# Reshaping a minibinder's interface with a hydrogenase maturation protease

Target, a bacterial hydrogenase maturation protease: MDQPRKVVILGIGNLLLKDEGIGVHLIQTLEKETLPPGLELVDGGTSTLNILPLIKGADKIIVVDAMQAGGEPGSIYRCRPSDLIPSKDTPMSLHHIDFIQALKMAKLLGDDLEPRTIIFGVEPQEIGWEIGLSPPVQGKMPFLQKLVIEEALKDDQ

Starting minibinder, 73 residues: QIDIIDVDKGDFSPLSEEEREQIRPSLEYALDYRAEAKANGEDPENIRLDLIIRRRDDGSIGVFIRFTERDAQ

Predicted starting complex, target first:
């Protein structure tokens, strides 16, 4: 008998730093929606090591975070963890580094989550001490939500 | 429309056979995304998808899909 499918939507980021909070803002928005069964929402905040028990055994993980990848503010990116390329000319959010470490820790504990992880990134306009999203990032929330839910429901088998 | 953008070599750069195989899953995703949009009655040209290629020092590539909504013309 097959195990129940576990799909985790993980938002990471810092709500106090404006657009850097996009991942957590998405989780808070989705918590107000009626979602298809089998989707688990995880607010990872800025401390991704505390999320290991919540993502353990997940069949699929969808991560949402801010991503500085050189596009216009509000651009939405989809990639795998293996696609992330750190460089000084393309800085990544600090949360990407912490999440990659969490994946490595899970693998050491016997749970290889990396191949089952998709990352959606949103290009920030502004990162600074303020709660709330800049207009271009806020304006992309409905589209981001659609992309994330469609990915979560996709049968990768 | 699906464009391939090579951050290191510019737009429309030729890809090696090995590079084409590495991007194939992302390209298939983008094509499937557009086909599903059409099947759902949406105009697939409302969303532009770009495959953005970034190269690592070891010769491997990272592939990002960028989604851009288009305004009505």
């Amino acid at each position: 008998m097959d195990q129940p499918r576990k799909v985790v939507i993980l938002g990471i980021g810092n709500l106090l730093l404006k657009d850097e909070g996009i991942g957590v803002h998405l989780i808070q928005t989705l918590e107000k929606e009626t979602l298809p069964p089998g989707l688990e929402l995880v607010d990872g905040g800025t401390s991704t090591l505390n999320i290991l028990p919540l993502i353990k055994g997940a069949d699929k993980i969808i991560v949402v975070d801010a991503m500085q990848a050189g596009g216009e503010p509000g651009s939405i990116y989809r990639c795998r963890p293996s696609d992330l390329i750190p460089s000084k000319d393309t800085p990544m959010s600090l949360h990407h580094i912490d999440f990659i470490q969490a994946l490595k820790m899970a693998k050491l504990l016997g749970d290889d989550l990396e191949p089952r992880t998709i990352i959606f990134g949103v290009e920030p306009q502004e990162i600074g001490w303020e709660i709330g999203l800049s207009p271009p990032v806020q304006g992309k929330m409905p589209f981001l939500q659609k992309l994330v839910i469609e990915e979560a429901l996709k049968d990768d088998q | 429309q699906i464009d391939i953008i090579d951050v290191d070599k510019g737009d429309f750069s030729p890809l090696s056979e090995e590079e084409r195989e590495q991007i194939r899953p992302s390209l298939e995703y983008a094509l499937d995304y557009r086909a599903e949009a059409k099947a759902n009655g949406e105009d697939p040209e409302n969303i532009r998808l770009d495959l953005i290629i970034r190269r690592r020092d070891d010769g491997s590539i990272g592939v990002f899909i960028r989604f851009t909504e288009r305004d009505a013309q």

The binder's third strand pairs with the target's strand at Ile76 and Arg78. On one side lies a helical target surface bearing Lys140, Phe143, Lys146 and Leu147; on the other lie Met67, Cys79, Asp83 and Leu84.

All structures and binding outcomes here come from computation, not from the lab. Each mutant is built on and compared with the template, the best design so far. Changes always refer to binder residues.

## The paired strand

The predicted effect of R66V on target engagement is negligible. Binder Arg66 lies against the target's Ser75 and Tyr77, whereas valine reaches only Tyr77. The positive charge appears dispensable.

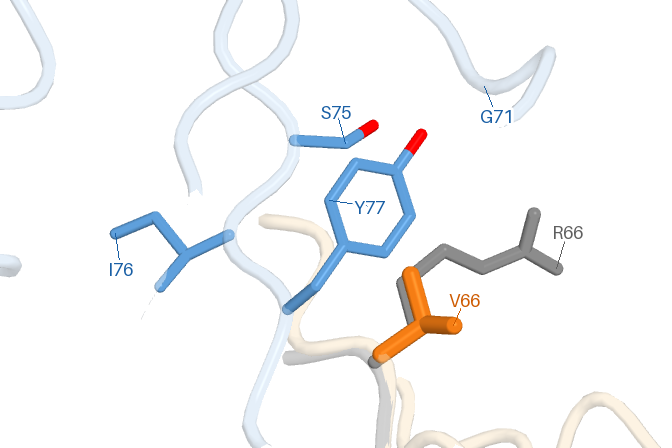
R66V beside target Ser75 and Tyr77, with the old side chain gray, the new one orange and target residues blue. In every panel, a dashed line is a polar contact in that particular model; some don't hold up in repeat predictions, and the text doesn't count them.

Variant R66K matches the template in predicted affinity. Lysine keeps the charge but also touches only target Tyr77, suggesting that the Ser75 contact adds little. The template stays.

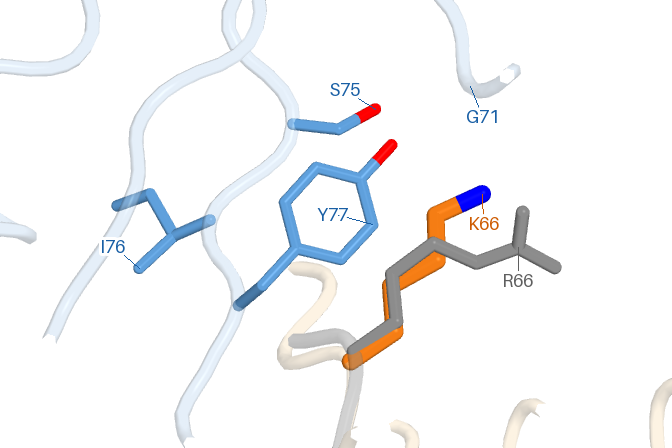
R66K beside target Ser75 and Tyr77.

For I65R, we'd expect weaker binding than the template's. The backbone hydrogen bond to target Arg78 survives, but the new arginine brings positive charge close to target Arg78 and Lys154, probably an unfavorable pairing. Binder Tyr29 and Tyr33 also lose their packing.

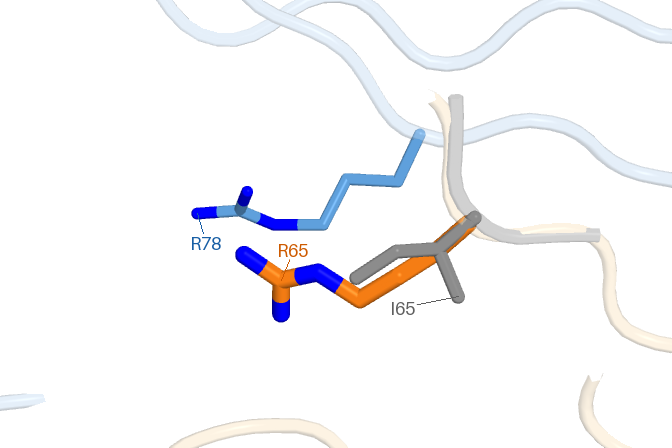
I65R beside target Arg78.

Modelled binding after V63I+F64H is tentatively unchanged. Binder position 63 still bonds to target Asp83 through its backbone. Phe64 packs against target Met67, Cys79, Asp83 and Leu84; histidine keeps Cys79 and Asp83 and adds Tyr77, perhaps covering enough of the patch.

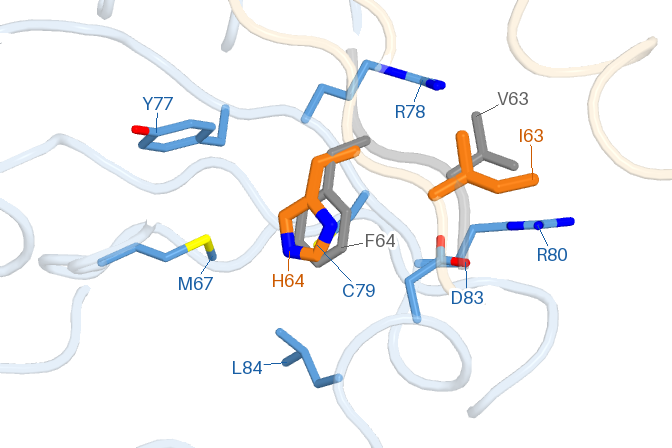
V63I+F64H near target Met67, Tyr77, Cys79, Asp83 and Leu84.

Let's talk about F67Q. It is predicted to hurt binding severely. Binder Phe67 nestles among target Ile76, Arg78, Phe143 and Leu147. Glutamine keeps the backbone bond but packs against only the last two, and the salt bridges to target Lys140 and Lys146 disappear. A polar amide likely suits this greasy pocket poorly.

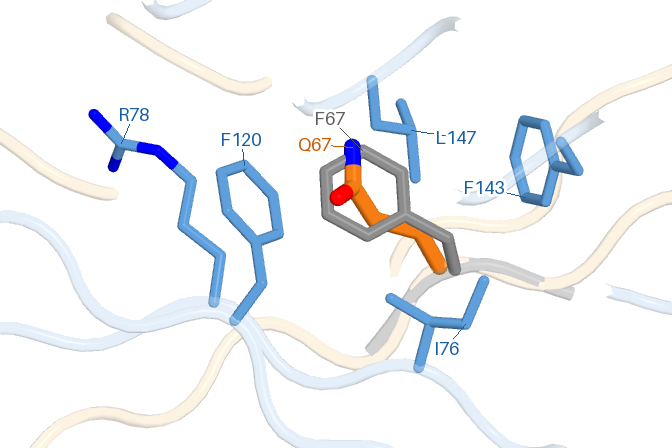
F67Q among target Ile76, Arg78, Phe143 and Leu147.

The computed effect of V63I+F67R on engagement is a large reduction. The binder cannot be placed reliably, so there are no new contacts to read. V63I was tolerated in an earlier pair, which casts suspicion on putting a charge into the hydrophobic pocket, though this mutant does not isolate it.

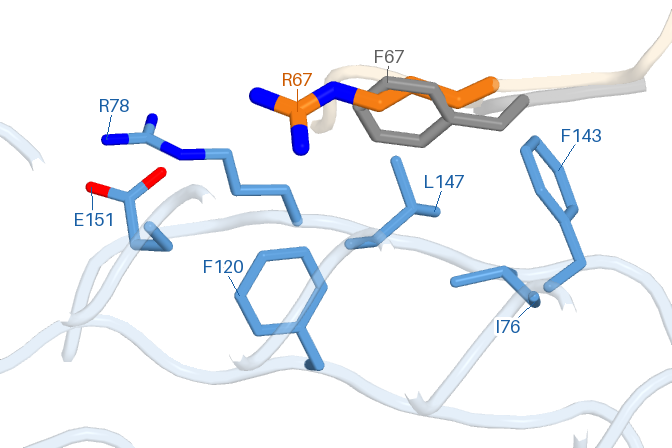
F67R with target Ile76, Arg78, Phe143 and Leu147.

Variant I65Y+E69V has lower predicted affinity than the template. Tyrosine keeps the backbone bond and adds packing against target Arg78. Valine trades Glu69's salt bridge with target Lys140 for simple contact and still touches Phe143. Either change could be responsible, and the starting design remains the template.

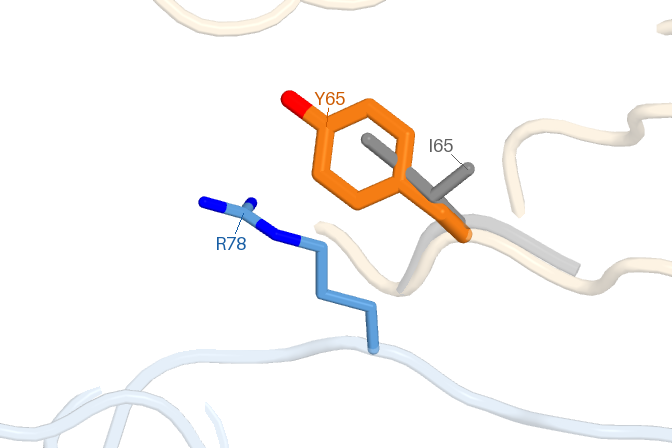
I65Y beside target Arg78.

## The target's helical face

For E42R, we'd expect binding on par with the template's. Binder Glu42, in a loop, forms a salt bridge with target Lys146. Arginine bridges to target Glu150 instead, while lying against the like-charged Lys146. With both charges on offer, this edge seems to accept either sign.

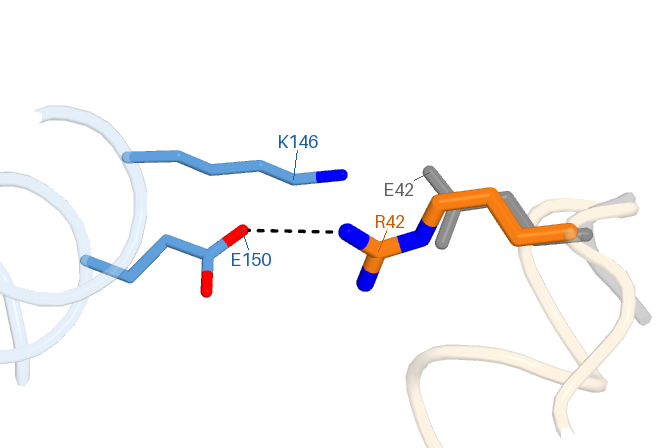
E42R beside target Lys146 and Glu150.

After Y29Q+F67V, predicted binding is provisionally unchanged. Valine makes fewer contacts than Phe67 but still presents hydrocarbon to target Phe143 and Leu147. Gln29, in the binder's helix, adds a hydrogen bond to the target's Arg78, which Tyr29 only leans on, and binder Tyr33 bonds to it too. These gains may offset the smaller side chain.

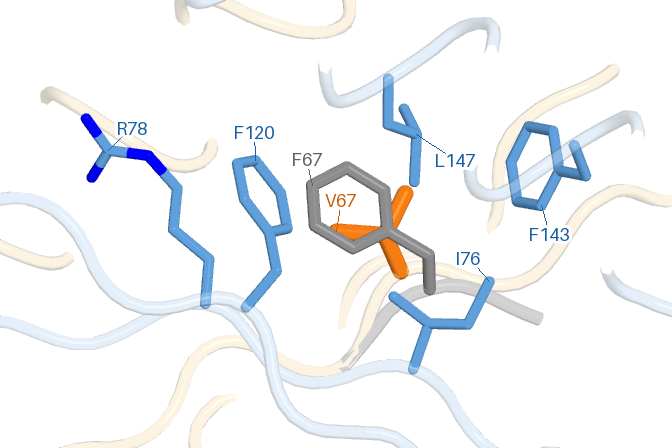
F67V among target Ile76, Arg78, Phe143 and Leu147.

Let's talk about E69P. It is predicted to help binding, and this mutant becomes the template. Binder Glu69 bridges to target Lys140 and touches Phe143; proline simply rests against Lys140, while binder Tyr33 gains contact with Phe143. Proline's ring restricts the backbone, so it may steady the strand's end enough to outweigh the lost salt bridge.

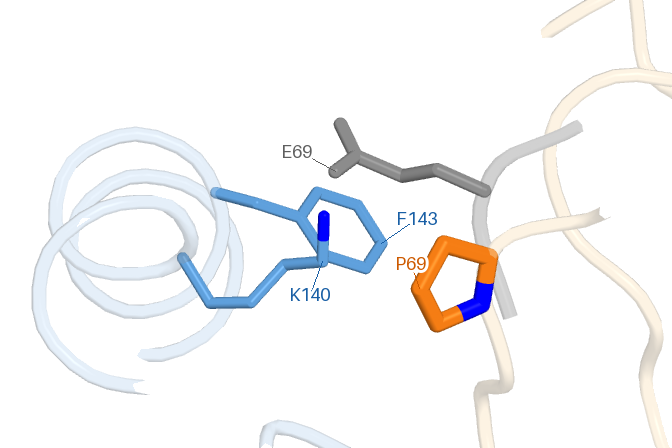
E69P beside target Lys140 and Phe143.

## The strand and its flanks

The modelled effect of Y29W+V63H is reduced engagement relative to the new template. Tryptophan packs against target Arg78 as tyrosine does, and histidine adds a hydrogen bond to target Arg80. However, binder Tyr33 loses Phe143 and binder Ile65 loses its packing on Arg78. The bulkier pair may disturb neighboring contacts.

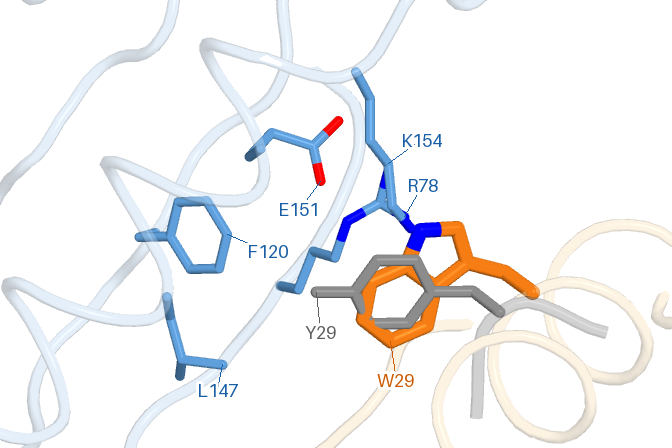
Y29W near target Arg78, Leu147 and Glu151.

Variant F64S+R66A falls below the template in predicted affinity. Serine only grazes target Arg78 and Cys79, vacating the patch from Met67 to Leu84 that Phe64 covers. Alanine retains target Tyr77. Since position 66 has tolerated other replacements, the missing ring is the likelier cause.

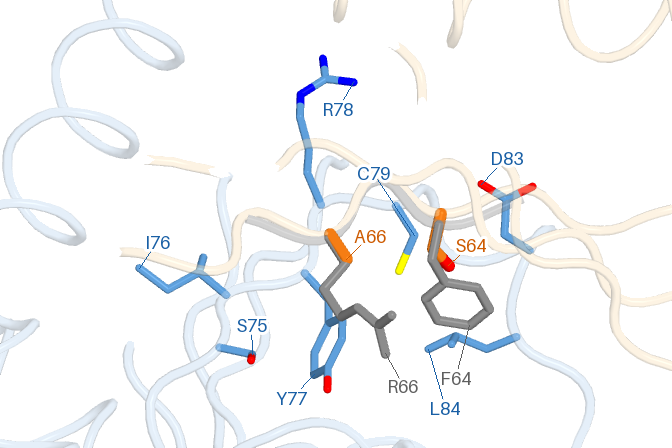
F64S+R66A near target Ser75, Tyr77, Cys79, Asp83 and Leu84.

For I47Y+F67L, we'd expect weaker binding than the template's. Tyrosine, on the binder's second strand, touches target Phe143 just as Ile47 does. Leucine keeps Phe143 and Leu147 but loses packing against target Ile76. Valine lost that contact too without an overall penalty, so the contacts leave this drop unexplained.

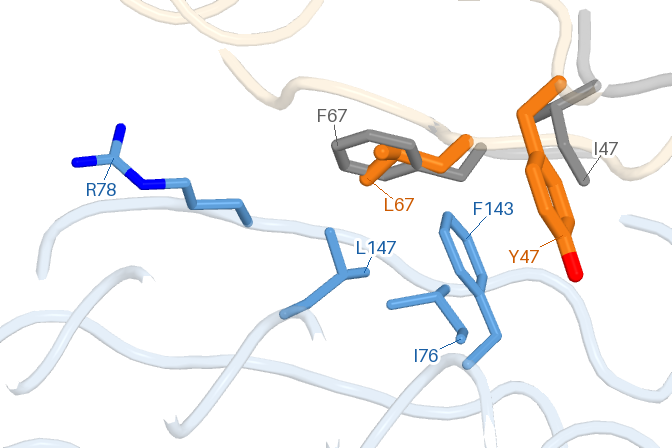
I47Y+F67L around target Ile76, Phe143 and Leu147.

Computed binding after E42D+F67G appears sharply reduced. Aspartate preserves the salt bridge to target Lys146. Glycine keeps the backbone bond to target Ile76 but has no side chain to pack against Ile76, Phe143 or Leu147. The emptied pocket and a more flexible strand are plausible causes. The E69P template stays.

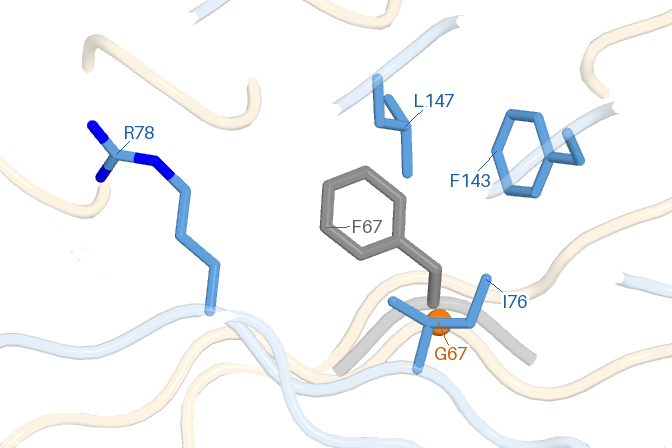
F67G with target Ile76, Phe143 and Leu147.

## Around the target's Phe143 and Met92

Let's talk about I47V. It isn't predicted to change binding appreciably. Valine, one carbon shorter than isoleucine, still reaches target Phe143, although binder Tyr33 slips off that ring. The template is kept.

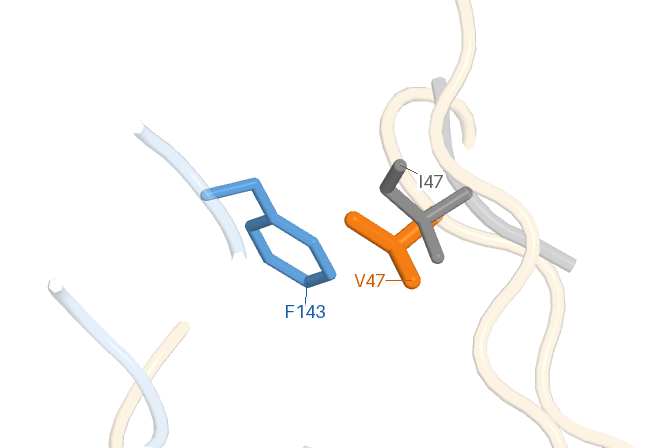
I47V beside target Phe143.

The predicted effect of Y33W+R54I is improved engagement, and both changes enter the template. Tryptophan keeps tyrosine's packing against target Phe143 and Leu147 and adds a hydrogen bond to target Glu150, as its ring NH allows. Binder Arg54 only brushes target Ile85 and Ser87 in the preceding template, whereas isoleucine settles against hydrophobic Met92. Either new contact could contribute, and neither is tested alone.

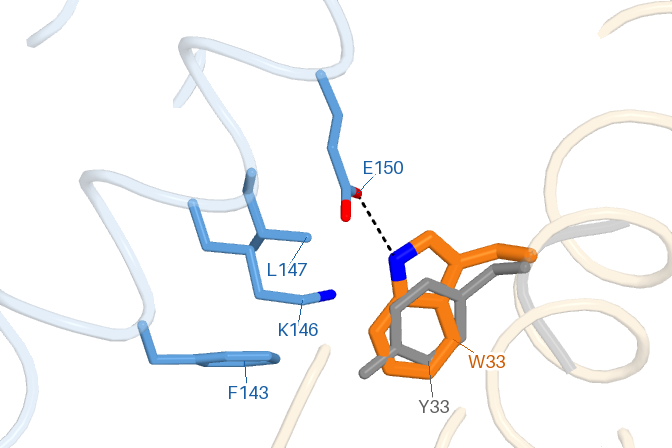
Y33W beside target Phe143, Lys146, Leu147 and Glu150.

Variant I47V, now on the template containing Trp33, again gives matching predicted affinity. Contact with target Phe143 persists, and binder Tyr29 gains a hydrogen bond to target Glu151 without evident benefit. Ile47 stays.

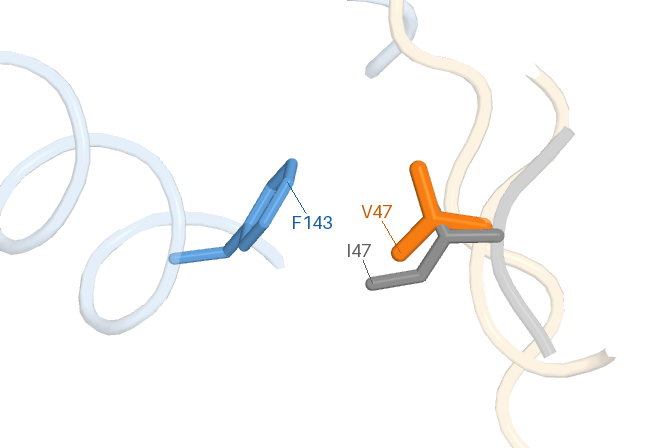
I47V beside target Phe143.

For N40R, we'd expect binding level with the template's. Binder Asn40 has no lasting contact with the target. Arginine reaches a salt bridge with target Glu150 but also approaches Lys146, so attraction and repulsion may cancel, much as at position 42.

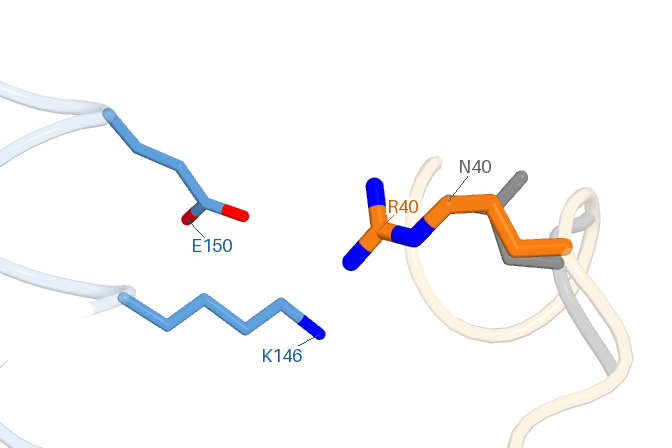
N40R beside target Lys146 and Glu150.

Predicted binding after I47V+F64L is tentatively unchanged. Valine again holds target Phe143. In this template, Phe64 spans target Met67, Cys79, Asp83, Leu84, Thr90 and Met92; leucine keeps Cys79 and Met92 and adds Tyr77. A moderately large side chain seems sufficient, and the template stays.

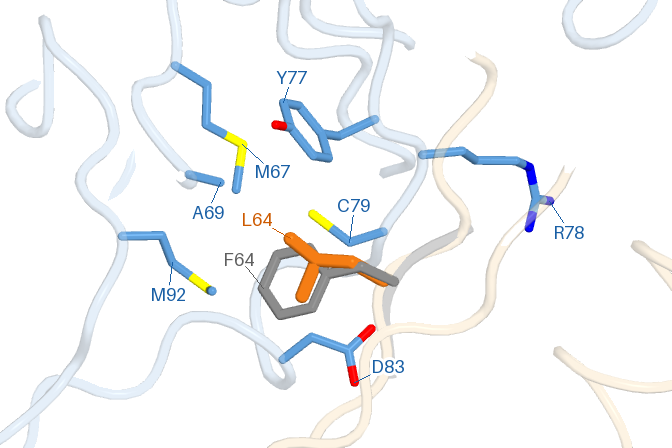
F64L near target Met67, Tyr77, Cys79, Asp83 and Met92.

## The whole interface

The best design carries Y33W+R54I+E69P. Its interface is modelled with confidence, and its predicted binding is far better than the starting design's.

Final sequence: QIDIIDVDKGDFSPLSEEEREQIRPSLEYALDWRAEAKANGEDPENIRLDLIIIRRDDGSIGVFIRFTPRDAQ

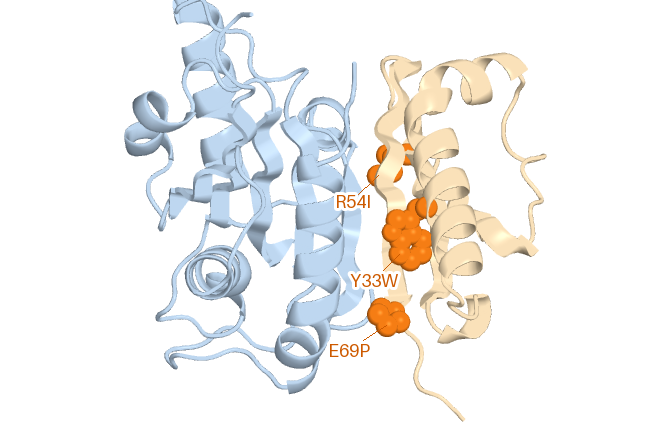
The final complex, with the target pale blue, the binder pale orange and side chains that differ from the start as orange spheres.

The predictions favor a binder whose strand pairs with the target's Ile76 and Arg78 through the backbones of positions 67 and 65. Position 67 needs a hydrophobic side chain against target Phe143 and Leu147. Phenylalanine is the safest choice: valine holds up alongside Y29Q, while leucine falls short alongside I47Y. Position 64 favors some bulk over target Cys79, whether phenylalanine, leucine or histidine, and position 65 does best with isoleucine among the residues tried.

Around that core, the predictions favor proline at 69 by target Lys140, and the combination of tryptophan at 33 on the helical face with isoleucine at 54 against target Met92. Position 47 accepts isoleucine or valine, and position 66 is permissive.

They argue against glutamine, arginine or glycine at 67, positive charge at 65 beside target Arg78, and probably a tiny side chain at 64. New salt bridges to target Glu150, with Lys146 so close, bring no predicted gain.